# Minibinder edits against a Sphingomonadales HTH iclR-type domain-containing protein

Target, an HTH iclR-type domain-containing protein from Sphingomonadales: MASGTFDTRFGKLHALHSDALTRYLVECRHACDGDLDLFLIMAIIGERTFSAPRAPDSMSHDEFVTGTVGKIAPQPINLQSIADFSGIPRETVRRKLEILIGRGWVQRGEHGYVTATDVANHDLADLTSSTVRYLAAIETMLESQTVRSEV

Starting minibinder: SESVAEEMIRVLDALLEKGKPVSLSEFISVYEDVDEKMKKKGQYLSWWEFWLIFFYLILKNRQ

Predicted starting complex, target first:
Amino acid sequence: MASGTFDTRFGKLHALHSDALTRYLVECRHACDGDLDLFLIMAIIGERTFSAPRAPDSMSHDEFVTGTVGKIAPQPINLQSIADFSGIPRETVRRKLEILIGRGWVQRGEHGYVTATDVANHDLADLTSSTVRYLAAIETMLESQTVRSEV
Amino acid sequence: SESVAEEMIRVLDALLEKGKPVSLSEFISVYEDVDEKMKKKGQYLSWWEFWLIFFYLILKNRQ
Repeated sequence: MASGTFDTRFGKLHALHSDALTRYLVECRHACDGDLDLFLIMAIIGERTFSAPRAPDSMSHDEFVTGTVGKIAPQPINLQSIADFSGIPRETVRRKLEILIGRGWVQRGEHGYVTATDVANHDLADLTSSTVRYLAAIETMLESQTVRSEV
Repeated sequence: SESVAEEMIRVLDALLEKGKPVSLSEFISVYEDVDEKMKKKGQYLSWWEFWLIFFYLILKNRQ
């Protein structure tokens, strides 16, 4: 029942998920003045600043949650690396970095390297809520298939 | 001075100690409850931190 029901409704569930995903992408775009490239650049810089992507290979759960990891220095990134990673043309990246710096979301360090600021964390907090809404839509789709089939 | 992320992990760990995976519905409820409480203190979970906590849960559920 549950497995067969999911198969027969795949087209509908896929359409619902596509709608939820598209709405989430629109919200990402809106968070950055309707500029998806600006959002992507901000997300790349923030990943290097706030995530622990350069932590030792053996970083433990305890090291992460106790704040010991919080002393790992941010990994600044430069213009060329952002362009290489994103595929956004170098001159476009340069212009959009100036926009992000002007908002106080990105700060310039030595030699053209940049990091994200806590202002970005604050100003983009609504994007966290958007992410939760997307995940909640997925959970609702999955719950409706599981519960309905079991009775 | 506990961060939102630290509070989220503490609550999620307590649920995991019950011996079963934490569902997506439970995770969302934890986020909403913690966010509501911490907003009163002017604290929030950033978008980057949210994904980090989500990935933490994915890994813990599979252990």

All structures and effects described here were computed, and none was measured.

## Round 1: leucine 45 to alanine, tyrosine 56 to arginine

These edits left predicted affinity about level. In the binder's loop, Ala45 kept the backbone hydrogen bond to target Thr128, an interaction that needs no large side chain. In helix 3, Arg56 exchanged the tyrosine's contact with target His61 for one with target Val65. The starting design remained the parent sequence.

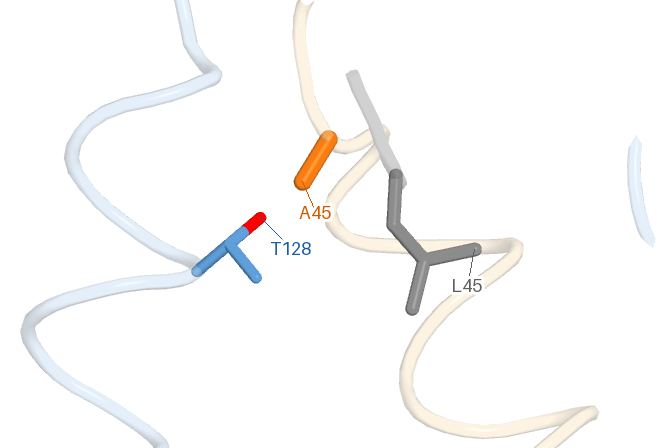
Leucine 45 to alanine near target Thr128, with the old side chain gray, the new one orange and target residues blue. In every panel, a dashed line is a polar contact in that particular model; the discussion ignores those that don't recur across predictions.

## Round 2: aspartate 13 to tyrosine

This helix 1 edit ranked about the same and was not kept. The aspartate had no stable contact, whereas the tyrosine lay against target Val65, and binder Tyr56 reached target Phe64. Extra hydrophobic contact here brought no evident benefit.

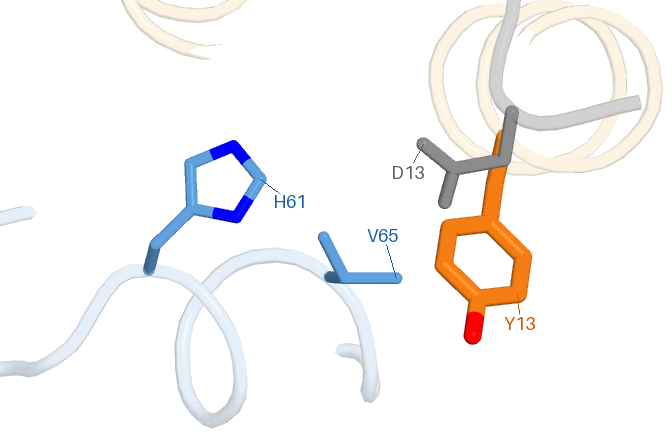
Aspartate 13 to tyrosine near target His61 and Val65.

## Round 3: glutamate 32 to phenylalanine, glutamate 36 to lysine

Predicted affinity hardly moved with these helix 2 edits, and neither was retained. Phe32 rested on target Val132, which the glutamate had only grazed, and binder Tyr31 gained a hydrogen bond to target Ser129. Position 36 made no lasting contact with either charge.

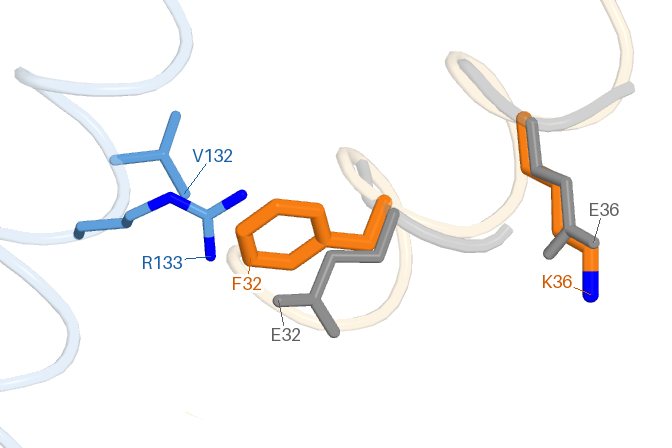
Glutamate 32 to phenylalanine and glutamate 36 to lysine, with target Val132 and Arg133.

## Round 4: tryptophan 48 to aspartate, tryptophan 51 to serine, tyrosine 56 to threonine

Together these helix 3 edits caused a large predicted loss, leaving no reliable binding pose. Trp48 had lain against target Met42, Ala43, Gly46, Glu47, Phe50 and Leu124 and hydrogen-bonded to the Ala43 backbone. Trp51 had covered target Thr131, and Tyr56 target His61. Small polar residues probably could not replace so much aromatic surface, and all were discarded.

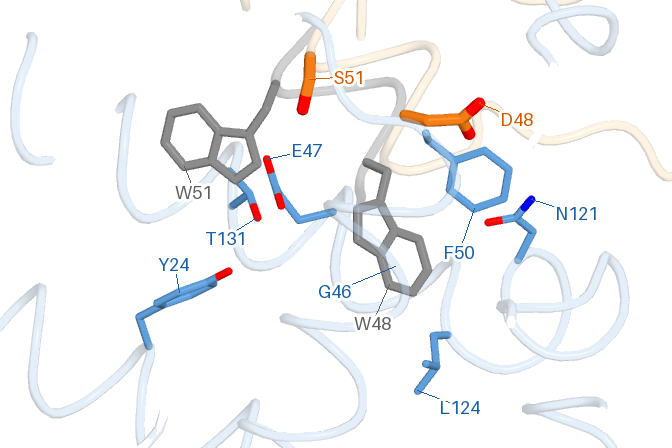
Tryptophan 48 to aspartate and tryptophan 51 to serine, with target Gly46, Phe50, Leu124 and Thr131.

## Round 5: tyrosine 31 to alanine, glutamate 32 to alanine

The double alanine variant ranked worse and was dropped. Neither new residue held a contact. Tyr31 had spanned target Thr128 and Val132, while Glu32 had only brushed Val132, so the missing ring was the likelier cause.

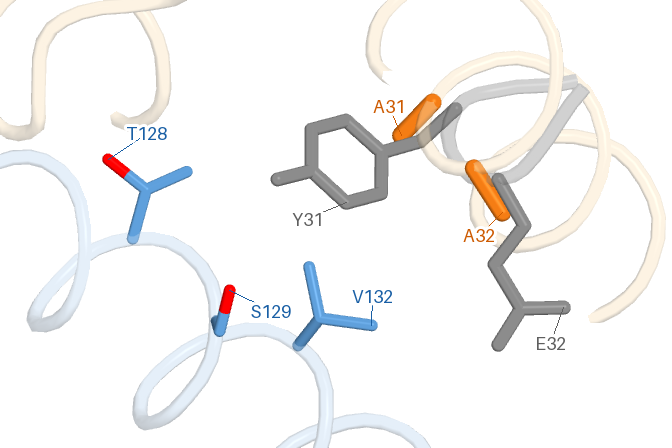
Tyrosine 31 and glutamate 32 to alanine, with target Thr128, Ser129 and Val132.

## Round 6: serine 25 to alanine, leucine 52 to tyrosine

Predicted affinity rose, and this variant became the parent sequence. In helix 3, Leu52 had scarcely reached target Ser51, whereas Tyr52 settled against target Phe64. In helix 2, Ala25 met target Glu139 as the serine had, though binder Leu24 lost target Leu135. The aromatic pairing may have helped, as may alanine's preference for helices, but the edits were not separated.

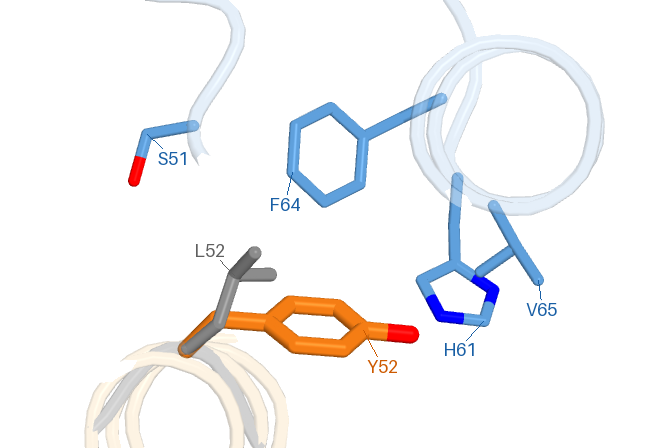
Leucine 52 to tyrosine near target Ser51, His61 and Phe64.

## Round 7: isoleucine 28 to arginine, tryptophan 47 to leucine

This pair ranked far worse, could not be placed confidently on the target, and was rejected. Ile28, in helix 2, had contacted target Leu135, Ala136 and Glu139. Trp47, in helix 3, had lain against target Phe39, Ala43 and Leu127, with hydrogen bonds to target Tyr24 and Thr131. Leucine lacks both the breadth and the ring NH of tryptophan, and arginine suits nonpolar surfaces poorly, so either edit could have contributed.

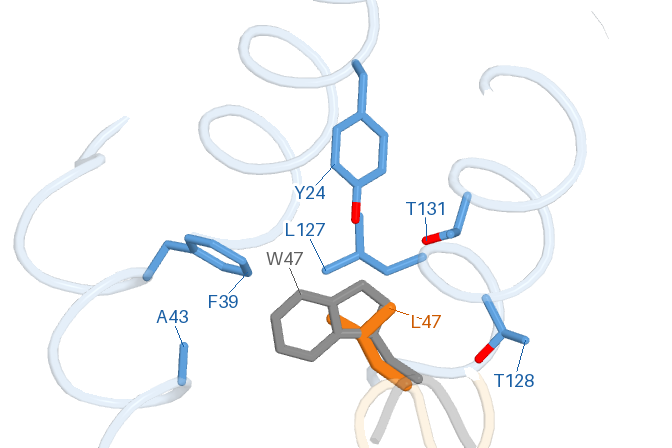
Tryptophan 47 to leucine among target Tyr24, Phe39, Leu127 and Thr131.

## Round 8: alanine 25 to serine, glutamate 32 to leucine, tyrosine 52 to lysine

There was no clear predicted gain or loss, and the parent sequence stood. Ser25 stayed against target Glu139, and Leu32 only skimmed target Val132. Lys52 kept the contact with target Phe64, reached target Thr68 and hydrogen-bonded to the backbone of target Gly67. A long chain with a polar tip could apparently stand in for the ring in this combination.

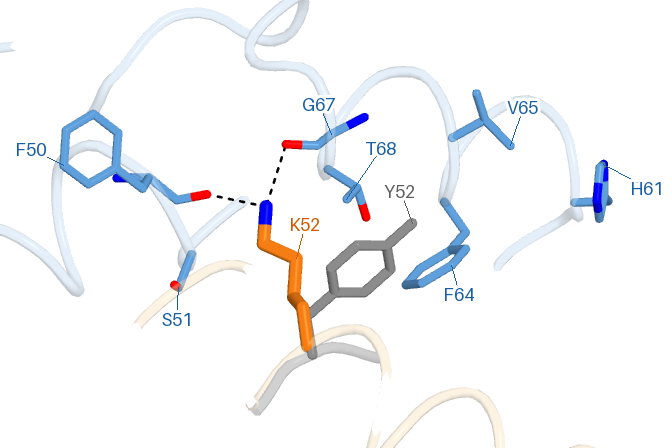
Tyrosine 52 to lysine near target Phe64, Gly67 and Thr68.

## Round 9: alanine 25 to phenylalanine, tyrosine 31 to phenylalanine, phenylalanine 50 to tryptophan

Predicted affinity fell sharply, with no dependable pose, and the edits were abandoned. Binder Phe50, in helix 3, had fitted against target Thr128, Thr131, Val132 and Leu135, while Ala25 had sat against target Glu139. Larger rings may have crowded either site, and position 31 also lost its hydroxyl.

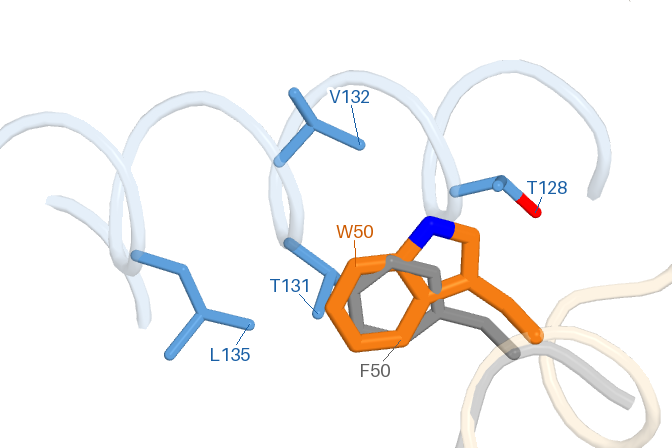
Binder phenylalanine 50 to tryptophan among target Thr128, Thr131, Val132 and Leu135.

## Round 10: tyrosine 31 to histidine

This single edit produced a predicted loss and was not adopted. His31 retained target Val132 but lost target Thr128, and binder Tyr44 lost target Ala125. The smaller, more polar ring seemed to cover this stretch of target helix less well.

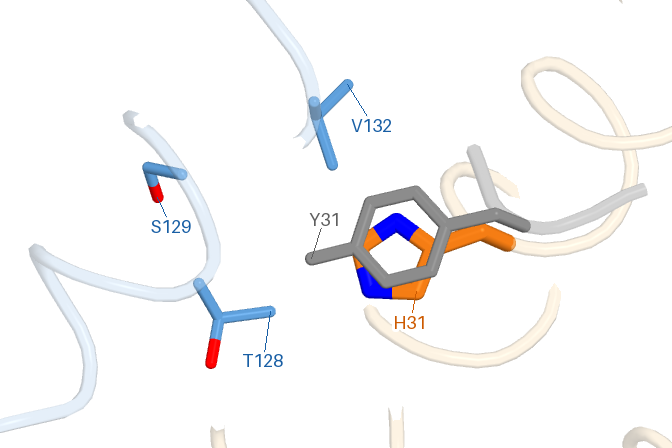
Tyrosine 31 to histidine near target Thr128, Ser129 and Val132.

## Round 11: isoleucine 28 to glutamine

Glutamine ranked far worse, so isoleucine stayed. Gln28 touched target Val132 and Ala136 but gave up target Leu135 and Glu139, and binder Leu24 lost target Ile138. New backbone hydrogen bonds from binder Leu24 and Ala25 to target Glu139 did not compensate, suggesting that hydrophobic fit mattered more here.

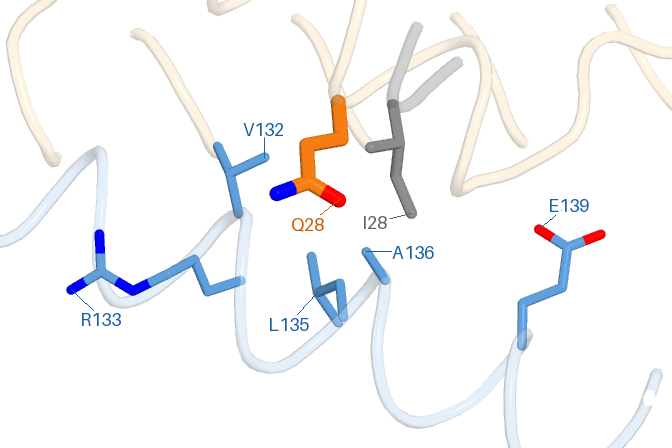
Isoleucine 28 to glutamine near target Val132, Leu135 and Ala136.

## Round 12: tyrosine 31 to phenylalanine, tyrosine 52 to phenylalanine

Removing both hydroxyls lowered predicted affinity, and the tyrosines were retained. Phe31 preserved the contacts with target Thr128 and Val132, but Phe52 moved from target Phe64 to target Phe50, Thr68 and Val69. Binder Trp47 also lost its hydrogen bonds to target Tyr24 and Thr131, so the cost may have arisen away from the edited sites.

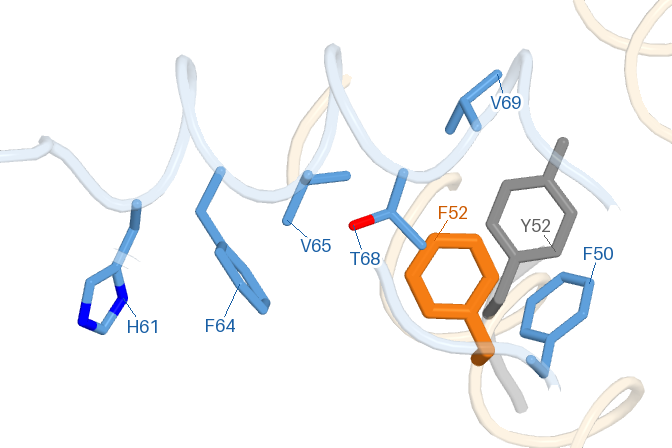
Tyrosine 52 to phenylalanine near target Phe50, Phe64, Thr68 and Val69.

## Round 13: isoleucine 28 to valine, tyrosine 56 to phenylalanine

A large predicted loss followed, and neither edit was carried forward. Phe56 still met target His61, whereas Val28, like the glutamine, touched target Val132 and Ala136 without reaching Leu135 or Glu139. This pointed to position 28, where hydrophobicity without sufficient length appeared inadequate.

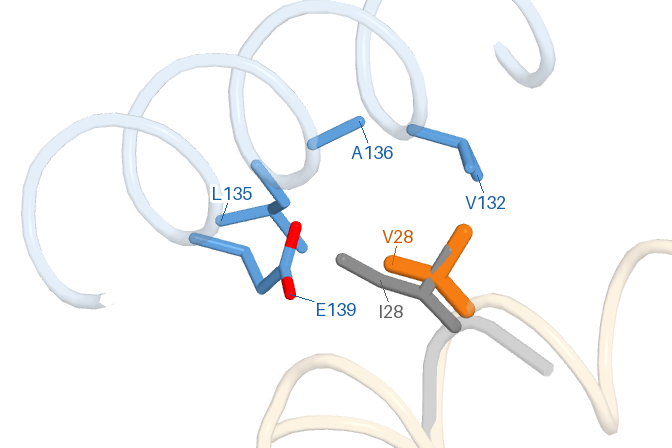
Isoleucine 28 to valine near target Val132, Leu135 and Ala136.

## Round 14: isoleucine 9 to leucine, leucine 45 to proline, tryptophan 48 to tyrosine

The variant ranked far worse, lacked a credible pose and was set aside. Ile9, in helix 1, had touched target His61. Proline may have distorted the loop backbone that bonded to target Thr128, and tyrosine may have underfilled the Trp48 site around target Ala43 and Gly46. The individual effects could not be distinguished.

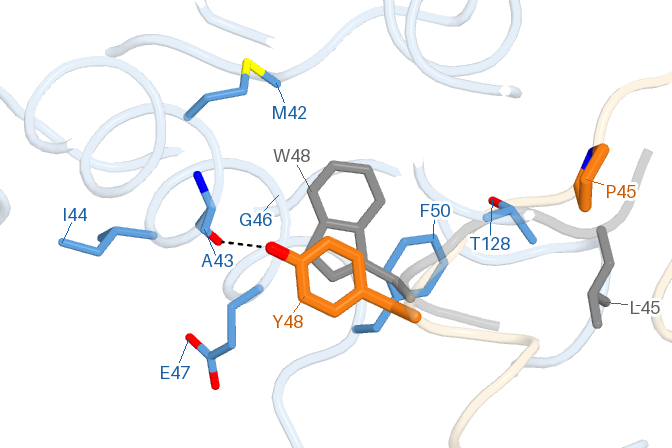
Tryptophan 48 to tyrosine and leucine 45 to proline, with target Ala43, Gly46, Phe50 and Thr128.

## Round 15: leucine 59 to valine

This helix 3 edit gave a predicted gain and entered the parent sequence. Neither residue had a persistent target contact, and elsewhere binder Leu24 lost target Ile138. The contacts did not explain the result.

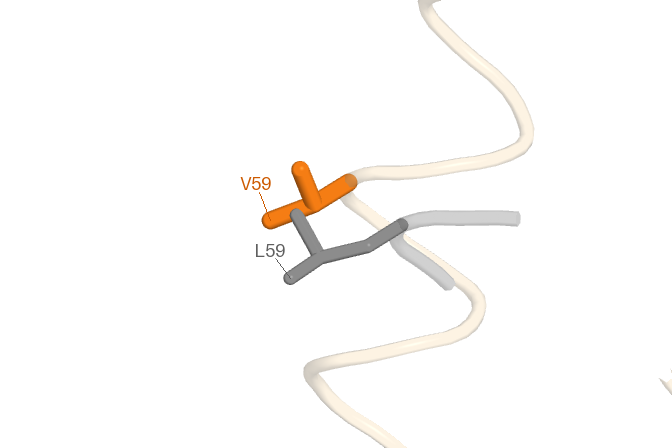
Leucine 59 to valine, with no target residue close enough to be drawn.

## Round 16: isoleucine 28 to arginine, tyrosine 56 to phenylalanine

Predicted affinity fell steeply, leaving the parent sequence in place. Phe56 again kept target His61. Arg28 contacted target Val132 and Ala136 but lost Leu135, as glutamine and valine had, which strengthened the inference that isoleucine's fit against that leucine was important.

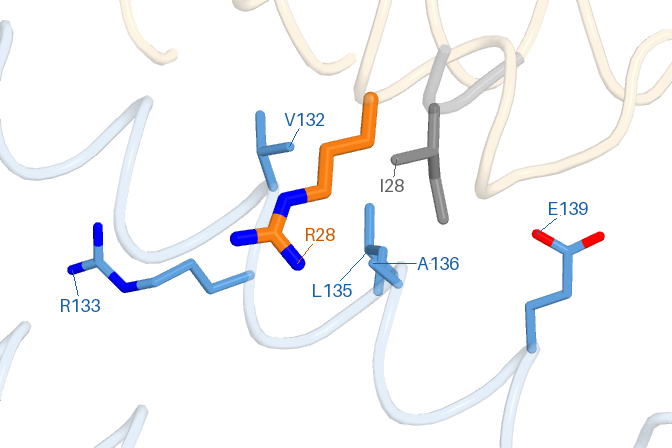
Isoleucine 28 to arginine near target Val132, Leu135 and Ala136.

## Round 17: tryptophan 47 to isoleucine, tryptophan 48 to valine, phenylalanine 54 to serine

These helix 3 edits brought a large predicted loss with no trustworthy pose, and were discarded. They removed both tryptophans' broad packing and ring hydrogen-bond donors, along with the ring that Phe54 had placed on target Leu135. Smaller side chains probably left these surfaces poorly covered.

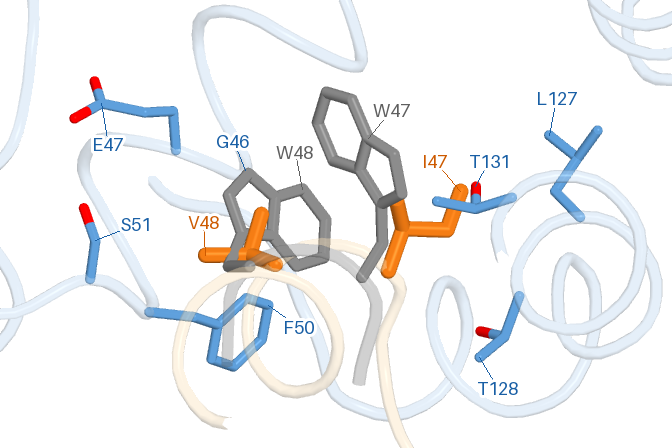
Tryptophan 48 to valine and tryptophan 47 to isoleucine, with target Gly46, Phe50, Leu127 and Thr131.

## Round 18: serine 23 to threonine

The ranking was essentially unchanged by this loop edit, which was not kept. The serine had no regular contact, and the threonine only brushed target Ser149 and Val151 near the chain's end, presumably too lightly to matter.

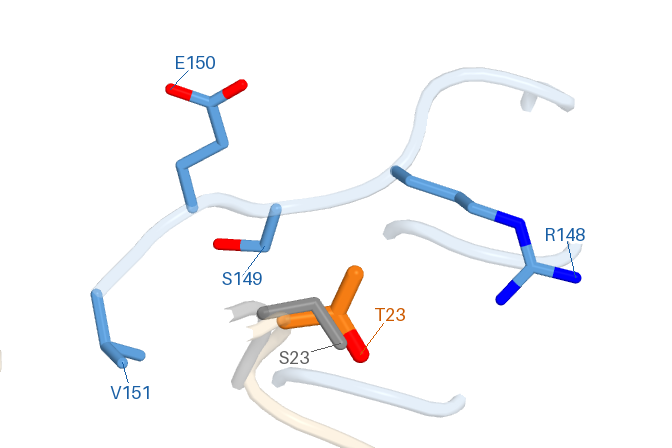
Serine 23 to threonine near target Ser149 and Val151.

## Round 19: valine 4 to threonine, serine 29 to asparagine, glutamate 32 to tryptophan

Predicted affinity rose, and all three edits were kept. Positions 4 (helix 1) and 29 (helix 2) made no stable contact before or after. Unlike the glutamate, Trp32 lay across target Ser129, Val132 and Arg133. Binder Tyr31 gained a hydrogen bond to target Ser129, and binder Ile28 reached target Val132. Tryptophan's wider coverage than phenylalanine or leucine was a plausible cause, although it was not tested alone.

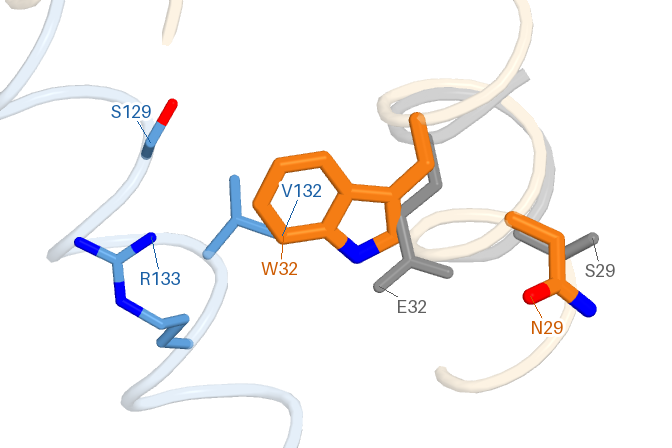
Glutamate 32 to tryptophan and serine 29 to asparagine, with target Ser129, Val132 and Arg133.

## Final design and the target's preferences

The round 19 variant was the best overall, ranking far better than the start with a confidently predicted interface. It carried Thr4, Ala25, Asn29, Trp32, Tyr52 and Val59.

Final sequence: SESTAEEMIRVLDALLEKGKPVSLAEFINVYWDVDEKMKKKGQYLSWWEFWYIFFYLIVKNRQ

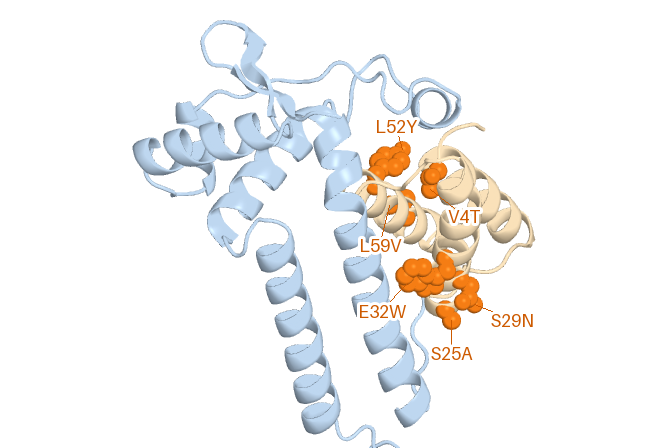
The final complex, with the target pale blue, the binder pale orange and side chains that differ from the start as orange spheres.

The predictions favored an aromatic core in binder helix 3. Trp47 combined packing with hydrogen bonds to target Tyr24 and Thr131, Trp48 covered the surface around target Ala43 and Gly46, and Phe50, Trp51 and Phe54 lined the target helix bearing Thr131 and Leu135. Along that same helix, they favored isoleucine at binder position 28, tyrosine at 31 and, less certainly, tryptophan at 32. Binder position 52 suited a long, polar-tipped side chain reaching target Phe64, while the loop at 45 contributed mainly through its backbone.

The predictions argued against shorter or polar residues at binder position 28 and smaller ones at 31. On the evidence of combined edits only, they also disfavored replacing Trp47 or Trp48, adding bulk at 25 and 50, and placing proline at 45.